Side-chain changes in a minibinder directed at a Tuberaceae TPR-like protein

The target was a TPR-like protein from Tuberaceae, possibly a single domain of it: MHRRALESTEKVLGPDHPETLASVNNLASVLQDLGRYAESETMHRRALESTEKVLGPDHPETLAIVNNLALVLRDLGRYAESARLSRRALEGRKRFLGRTTHIPTKRKQPGSGSGGPRKVR

The starting minibinder had the sequence: MSAEEALQKVFQVFNDVLDSIDGDTETLDEAFDLFEEIADRYDGVKDEEEKRRIAEDGLQRLIKEFQKIKEKQKEENQ

This is the structural model for those sequences.
Amino acid sequence: MHRRALESTEKVLGPDHPETLASVNNLASVLQDLGRYAESETMHRRALESTEKVLGPDHPETLAIVNNLALVLRDLGRYAESARLSRRALEGRKRFLGRTTHIPTKRKQPGSGSGGPRKVR
Amino acid sequence: MSAEEALQKVFQVFNDVLDSIDGDTETLDEAFDLFEEIADRYDGVKDEEEKRRIAEDGLQRLIKEFQKIKEKQKEENQ
């Protein structure tokens, strides 16, 4: 079901198109929820490769996929790999937020709200 | 406590350590170095009893690190 939708979207829009990436991420999440962790890992790694190429290794969307992959690897019992990905995600967020080096370490992230003026929206 | 249960507690304490670090890059690096070491040792053995000992030792080391961080932040907030 989700795999057929992904294949159709990929053929029409290409593997790196934002809608294709959204489909890959959705499939990866469903597979993880179903306990199909190895297949979820494959989909997350595909999404990671594409977002690294298109948006860069430290982009928030790339790092969100890094975090999701870390969670799947933890479910697979690959804890050292999971730990390294978690570290990458945190370090990459610091680099992306820039030279002012404000680390988003507080309990709430300002970007979680809606309705305010935002550059990314 | 099983090896896996002990490791899950390591993850819980490590999350507490991360939540307690307020922008200190050096402390964050030290916490991740310790966490990665524990995970590497755990993944590197197959024997369940050895896995349990690694996780339990790692848990004690992380608890000590958490206490040190809390004491530091208490002093800075005073």

All structures and binding effects were predicted by computation, and none was measured.

The first variant changed binder aspartate 22 to threonine and glutamate 36 to aspartate, and ranked far worse than the starting design. Loop residue Asp22 had no steady target contact, whereas Glu36, on helix 2, had formed a salt bridge with target Arg87. Aspartate keeps the charge but shortens its reach, which may have mattered, although the variant could not be placed reliably on the target.

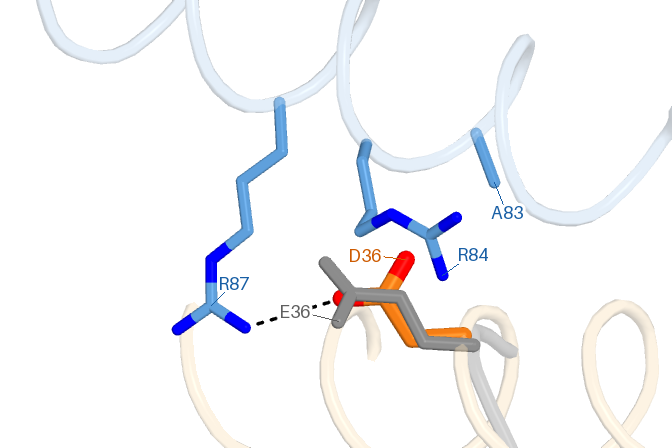
Glutamate 36 to aspartate near target Ala83, Arg84 and Arg87, with the old side chain gray, the new one orange and target residues blue. Throughout, dashed lines are the polar contacts of just the one model drawn; the text counts only contacts that most of the models share.

Mutating glutamate 4 to serine, alanine 39 to glycine and tyrosine 42 to aspartate made the modelled interface deteriorate. Ser4 lost a marginal contact with target Tyr79, and Gly39 only grazed Tyr79 and Ala80, against which alanine had rested. Asp42 still met Tyr79, but the binder shifted and its Asp43 lost hold of that residue. Smaller side chains probably covered this patch less well.

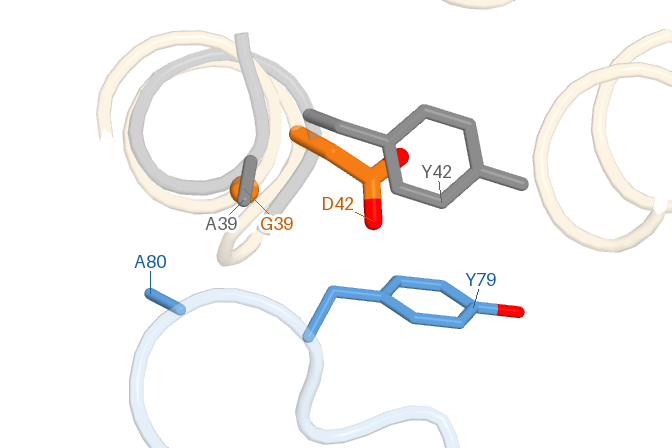
Alanine 39 to glycine and tyrosine 42 to aspartate beside target Tyr79 and Ala80.

With phenylalanine 11 to asparagine, phenylalanine 35 to arginine and glutamate 36 to tyrosine, the design ranked far worse. No dependable binding arrangement emerged. Phe11, on helix 1, had lain against target Arg74 and Tyr79, and Phe35 against Ala83. Losing both rings and an acid, while adding positive charge near an arginine-rich surface, offered several possible causes.

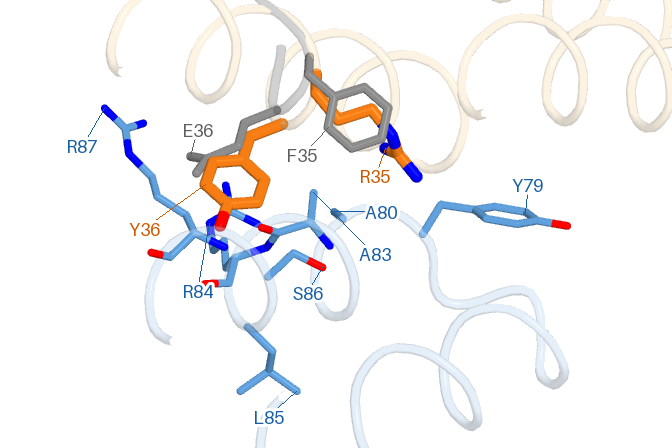
Glutamate 36 to tyrosine and phenylalanine 35 to arginine, laid onto the earlier pose, near target Ala83, Arg84 and Arg87.

Threonine 25 to valine with phenylalanine 32 to alanine left the ranking essentially unchanged. Phe32 had covered target Ser86, Arg87 and Leu90, of which alanine kept only Arg87. However, Val25 settled against Leu90 and Lys94, and binder Asp29 switched its salt bridge from Arg87 to Lys94 as the pose moved. These gains may have offset the missing ring.

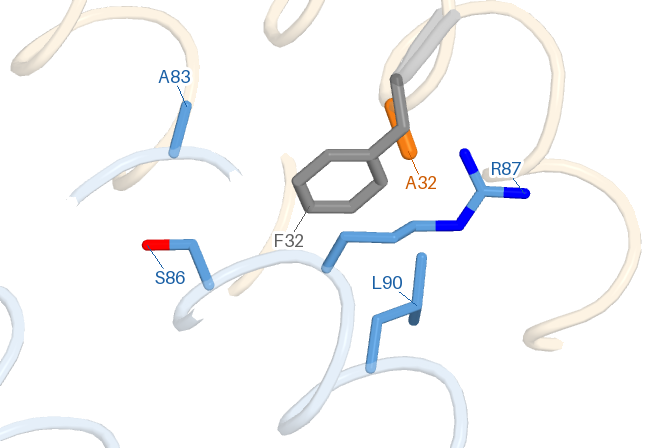
Phenylalanine 32 to alanine opposite target Ser86, Arg87 and Leu90.

The modelled interface deteriorated sharply when glutamate 36 to aspartate was combined with aspartate 43 to asparagine. Asp43 had hydrogen-bonded to the backbone of target Tyr79 and Ala80, a role that neutral asparagine might fill less well. With the partner of Arg87 also shortened and the placement uncertain, the two effects could not be separated.

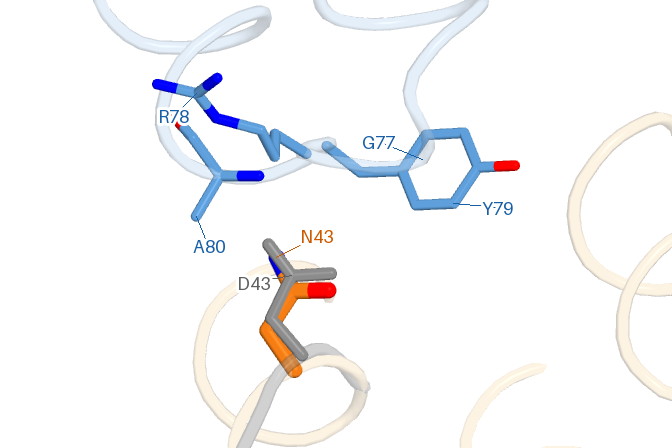
Aspartate 43 to asparagine, laid onto the earlier pose, beside target Arg78, Tyr79 and Ala80.

A variant carrying phenylalanine 11 to tyrosine and glutamate 36 to asparagine ranked far worse. It too lacked a credible position on the target. Tyrosine preserved the ring that had faced Arg74 and Tyr79, so the loss of the charge paired with Arg87 seemed the likelier cause.

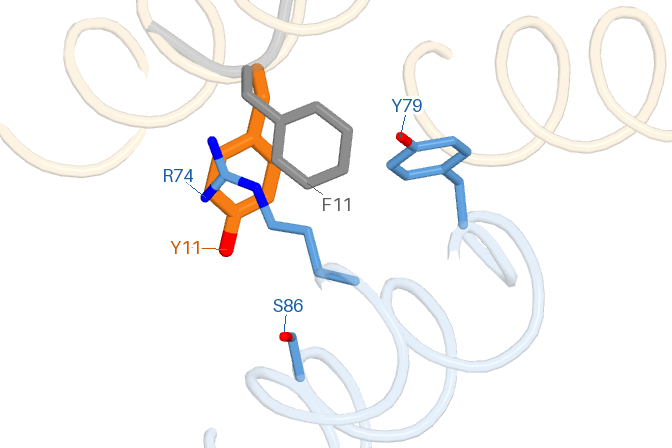
Phenylalanine 11 to tyrosine, laid onto the earlier pose, near target Arg74 and Tyr79.

Leucine 28 to tyrosine and aspartate 33 to glutamate together ranked worse. On helix 2, Tyr28 kept the contact with target Leu90 and added a hydrogen bond to the Glu91 backbone. Yet the binder moved, Glu33 gave up the salt bridge to Arg87, and Asp29 lost a backbone hydrogen bond with the same arginine. The looser hold on Arg87 apparently outweighed the gain.

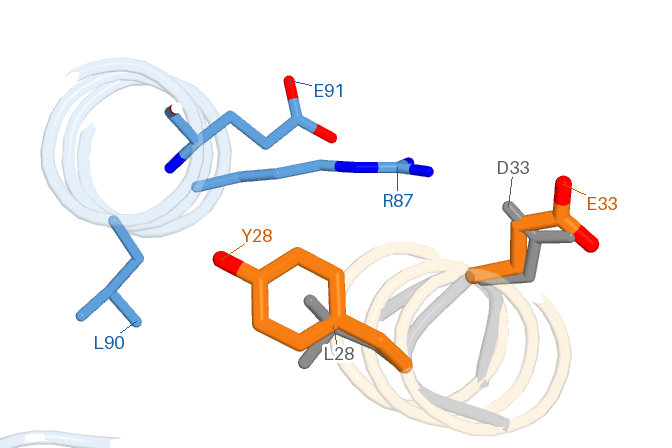
Leucine 28 to tyrosine and aspartate 33 to glutamate near target Arg87, Leu90 and Glu91, with the old binder laid onto the new pose.

The modelled interface improved with leucine 7 to methionine and phenylalanine 11 to aspartate, and this variant became the running best. Met7 lay against target Tyr79 as leucine had. Asp11 still touched Arg74 and Tyr79 and now formed a salt bridge with Arg74, although binder Gln8 lost its hydrogen bond to that arginine in the shifted pose. Either the charge pair or the more flexible methionine could have helped.

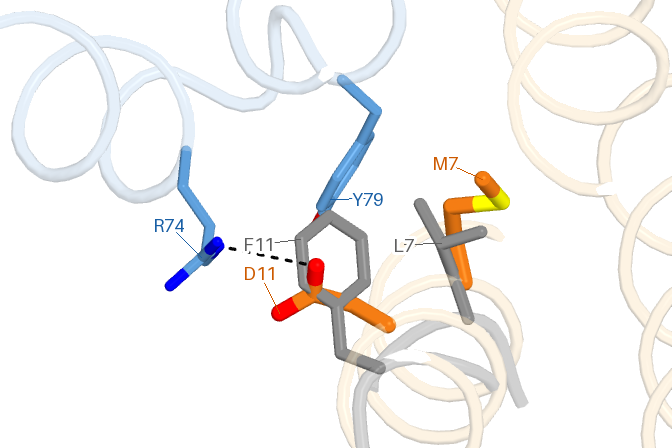
Phenylalanine 11 to aspartate and leucine 7 to methionine against target Arg74 and Tyr79.

On this new background, aspartate 19 to glutamate, leucine 28 to phenylalanine and phenylalanine 35 to tryptophan ranked worse. Position 19 stayed clear of the target, and Phe28 simply retained Leu90. Trp35 kept target Ala83 but exchanged Tyr79 for Ser86, while binder Asp11 also left Tyr79. The larger ring may have fitted less well.

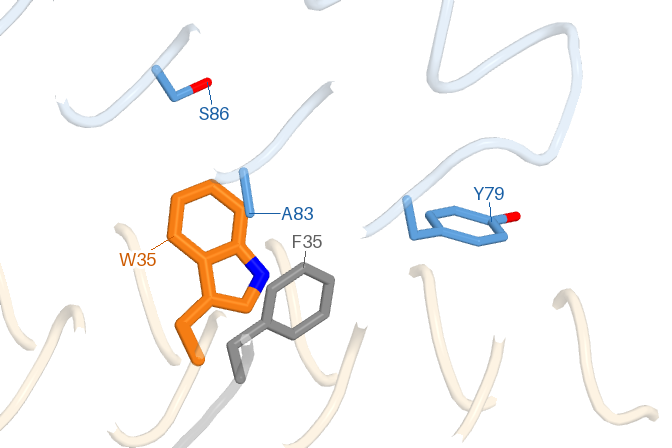
Phenylalanine 35 to tryptophan among target Tyr79, Ala83 and Ser86.

A large deterioration followed phenylalanine 32 to glutamine, glutamate 36 to proline and aspartate 43 to glutamate. The complex could not be modelled with confidence. The side chains that had met target Ser86, Arg87 and the Ala80 backbone were all altered, and proline would also be expected to disrupt helix 2.

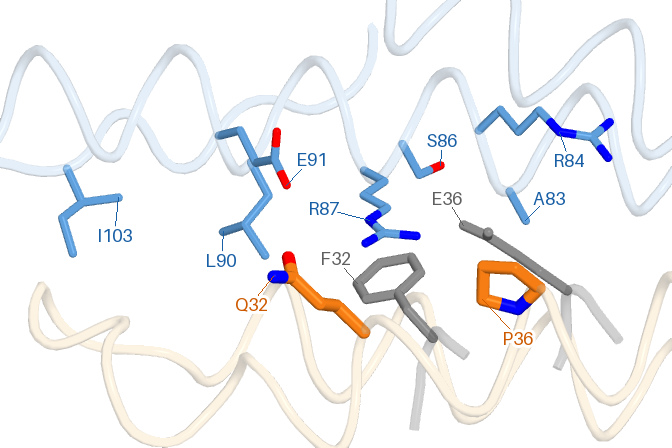
Phenylalanine 32 to glutamine and glutamate 36 to proline near target Arg84, Ser86 and Arg87.

Phenylalanine 35 to tyrosine, paired with glutamate 36 to aspartate, ranked far below the running best. Asp36 did bridge to target Arg87, but in a displaced pose where Tyr35 had lost Tyr79 and binder Asp11 no longer lay against Arg74. The salt bridge alone was thus insufficient, and the length of glutamate may have helped position the helix.

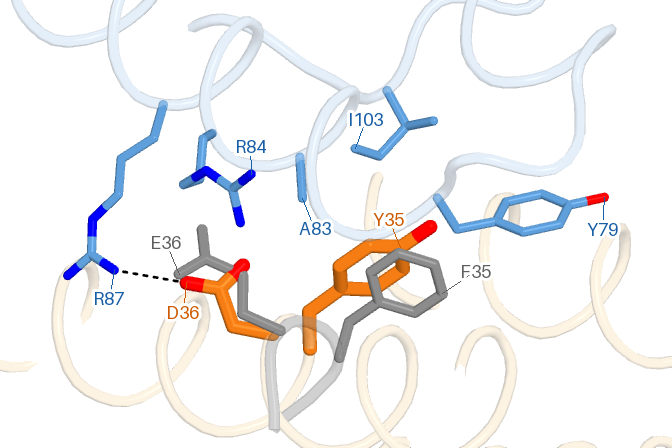
Phenylalanine 35 to tyrosine and glutamate 36 to aspartate near target Tyr79, Ala83 and Arg87.

Changing leucine 18 to isoleucine, phenylalanine 32 to methionine and glutamate 36 to histidine made the modelled interface deteriorate markedly. Ile18 brushed target Leu90, and Met32 spanned Ser86, Arg87 and Leu90. His36, however, rested on Arg84 without bridging to Arg87, and binder Ala39 slipped off Ala80. Every variant lacking Glu36 had ranked far worse, which implicated that residue even though it was never mutated alone.

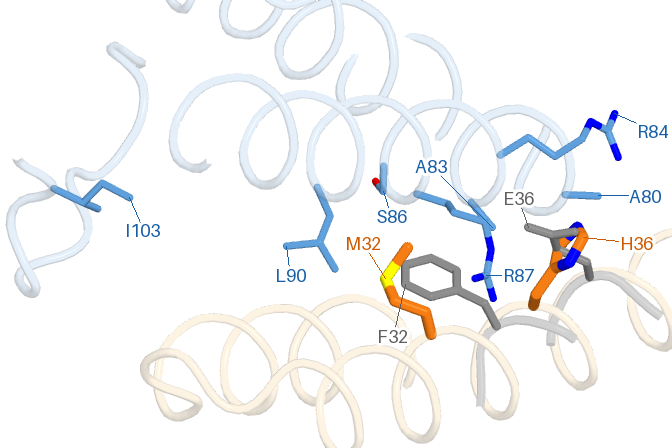
Phenylalanine 32 to methionine and glutamate 36 to histidine near target Arg84, Arg87 and Leu90.

The combination of aspartate 11 to histidine, alanine 39 to valine and tyrosine 42 to tryptophan also ranked far worse. His11 stayed beside target Arg74 and Tyr79 without the salt bridge, Val39 kept Tyr79 and Ala80, and Trp42 lost the target altogether. Extra bulk around Tyr79 may have forced the accompanying shift in pose.

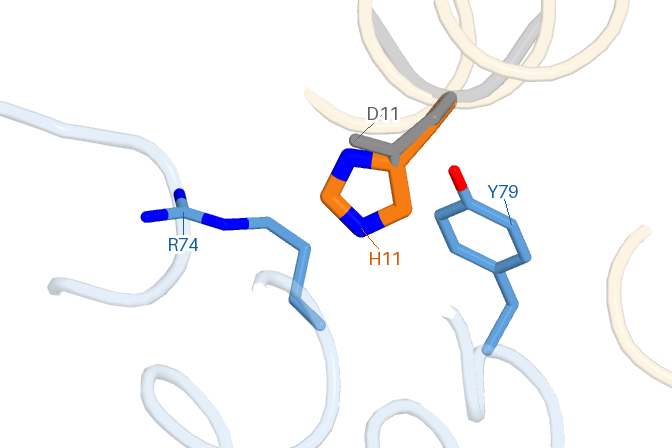
Aspartate 11 to histidine beside target Arg74 and Tyr79, with the old binder laid onto the new pose.

Aspartate 11 to phenylalanine, glycine 23 to methionine and glutamate 75 to leucine ranked better and were carried forward, together with Met7. The restored Phe11 gave up the salt bridge but lay against target Arg74, Tyr79 and Ser82, while binder Gln8 and Asp43 gained contacts with Tyr79. Loop residue Met23 and Leu75 on helix 3 had no steady target contacts, so any contribution from them was presumably indirect. Position 11 evidently did not require a charge.

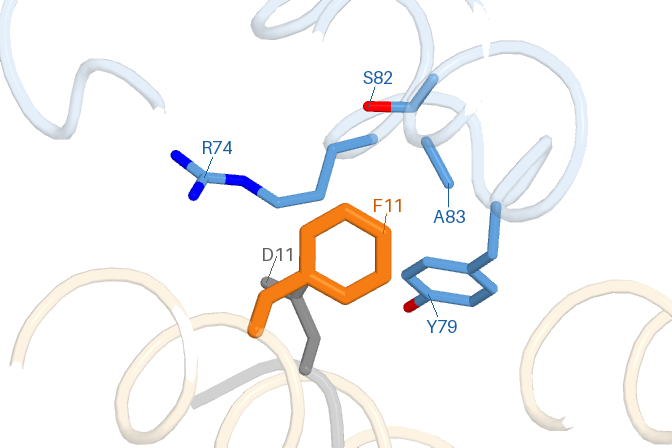
Aspartate 11 to phenylalanine against target Arg74, Tyr79 and Ser82.

Relative to this running best, the modelled interface deteriorated with glutamine 8 to asparagine, leucine 34 to isoleucine and aspartate 43 to glutamate. The shorter Asn8 lost target Arg74 and the hydrogen bond to Tyr79. Glu43 kept the backbone hydrogen bonds but lay against Arg78 and Ala80 instead of Tyr79, and position 34 remained outside the interface. Reduced contact with Tyr79 was a plausible cause.

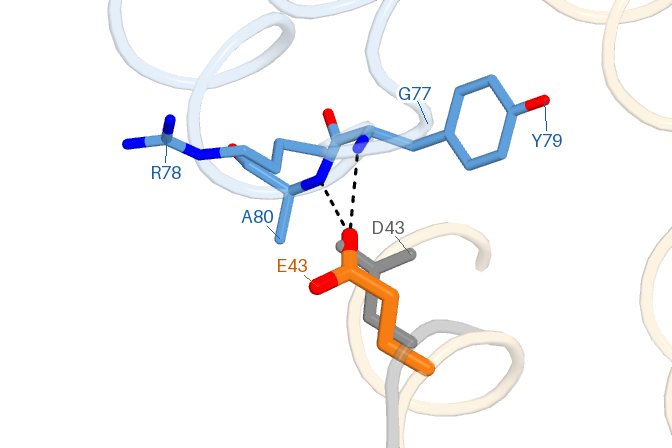
Aspartate 43 to glutamate beside target Arg78, Tyr79 and Ala80.

Glutamine 12 to serine with tyrosine 42 to methionine ranked worse. Ser12 lost a faint contact with target Thr105, while Met42 still reached Tyr79, perhaps less effectively than an aromatic ring. Elsewhere, binder Gln8 lost its hydrogen bond to Tyr79 and Glu36 lost a salt bridge it had acquired with Arg84.

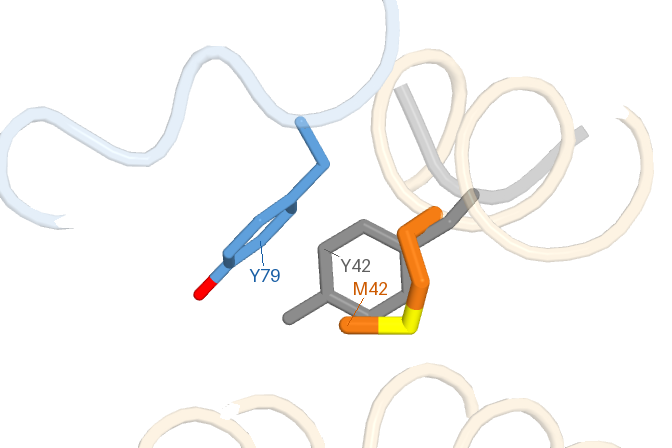
Tyrosine 42 to methionine against target Tyr79.

Mutating phenylalanine 11 to tyrosine, aspartate 19 to serine and aspartate 29 to serine gave a poorer modelled interface. Tyr11 kept the ring contacts and added a hydrogen bond to target Ser82, but Ser19 lost the hold that aspartate now had on His102. Ser29 escaped the like charge of target Glu91, yet traded its salt bridge to Arg87 for a hydrogen bond, and binder Glu36 again lost Arg84. Removing the acids probably cost more than the hydroxyl gained.

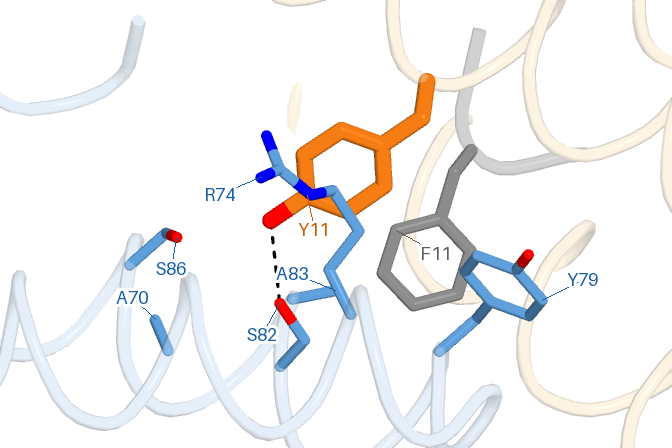
Phenylalanine 11 to tyrosine near target Arg74, Tyr79 and Ser82.

The best design overall carried leucine 7 to methionine, glycine 23 to methionine and glutamate 75 to leucine. It ranked better than the start and had a confidently predicted interface: MSAEEAMQKVFQVFNDVLDSIDMDTETLDEAFDLFEEIADRYDGVKDEEEKRRIAEDGLQRLIKEFQKIKEKQKLENQ

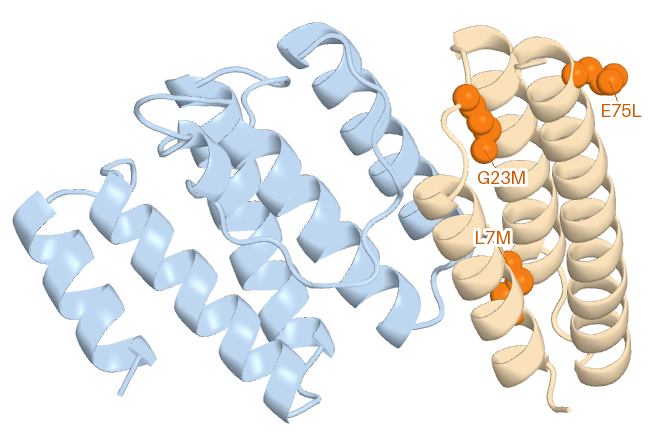
The final complex, with the target pale blue, the binder pale orange and side chains that differ from the start as orange spheres.

Overall, the predictions favored acidic side chains on helix 2 facing target Arg84 and Arg87, above all Glu36, supported by Asp29, Asp33 and Asp40. They also favored close packing around target Tyr79 by Met7, Phe11, the small Ala39 and the aromatic Tyr42, with hydrogen bonds from Gln8 to Tyr79 and from Asp43 to the backbone there. Position 11 accommodated either phenylalanine or aspartate. Nonpolar Leu28, Phe32 and Phe35 covered the target helix from Ala83 to Leu90, although Phe32 appeared dispensable alongside Val25, and Phe14, Asn15, Leu18 and Asp19 met the target loop around His102 and Ile103. With the caveat that no mutation was tested singly, the predictions argued against replacing Glu36 even with aspartate, removing or resizing the other interface acids, enlarging residues 28 and 35, or altering the fit of Ala39 and Tyr42 against target Tyr79.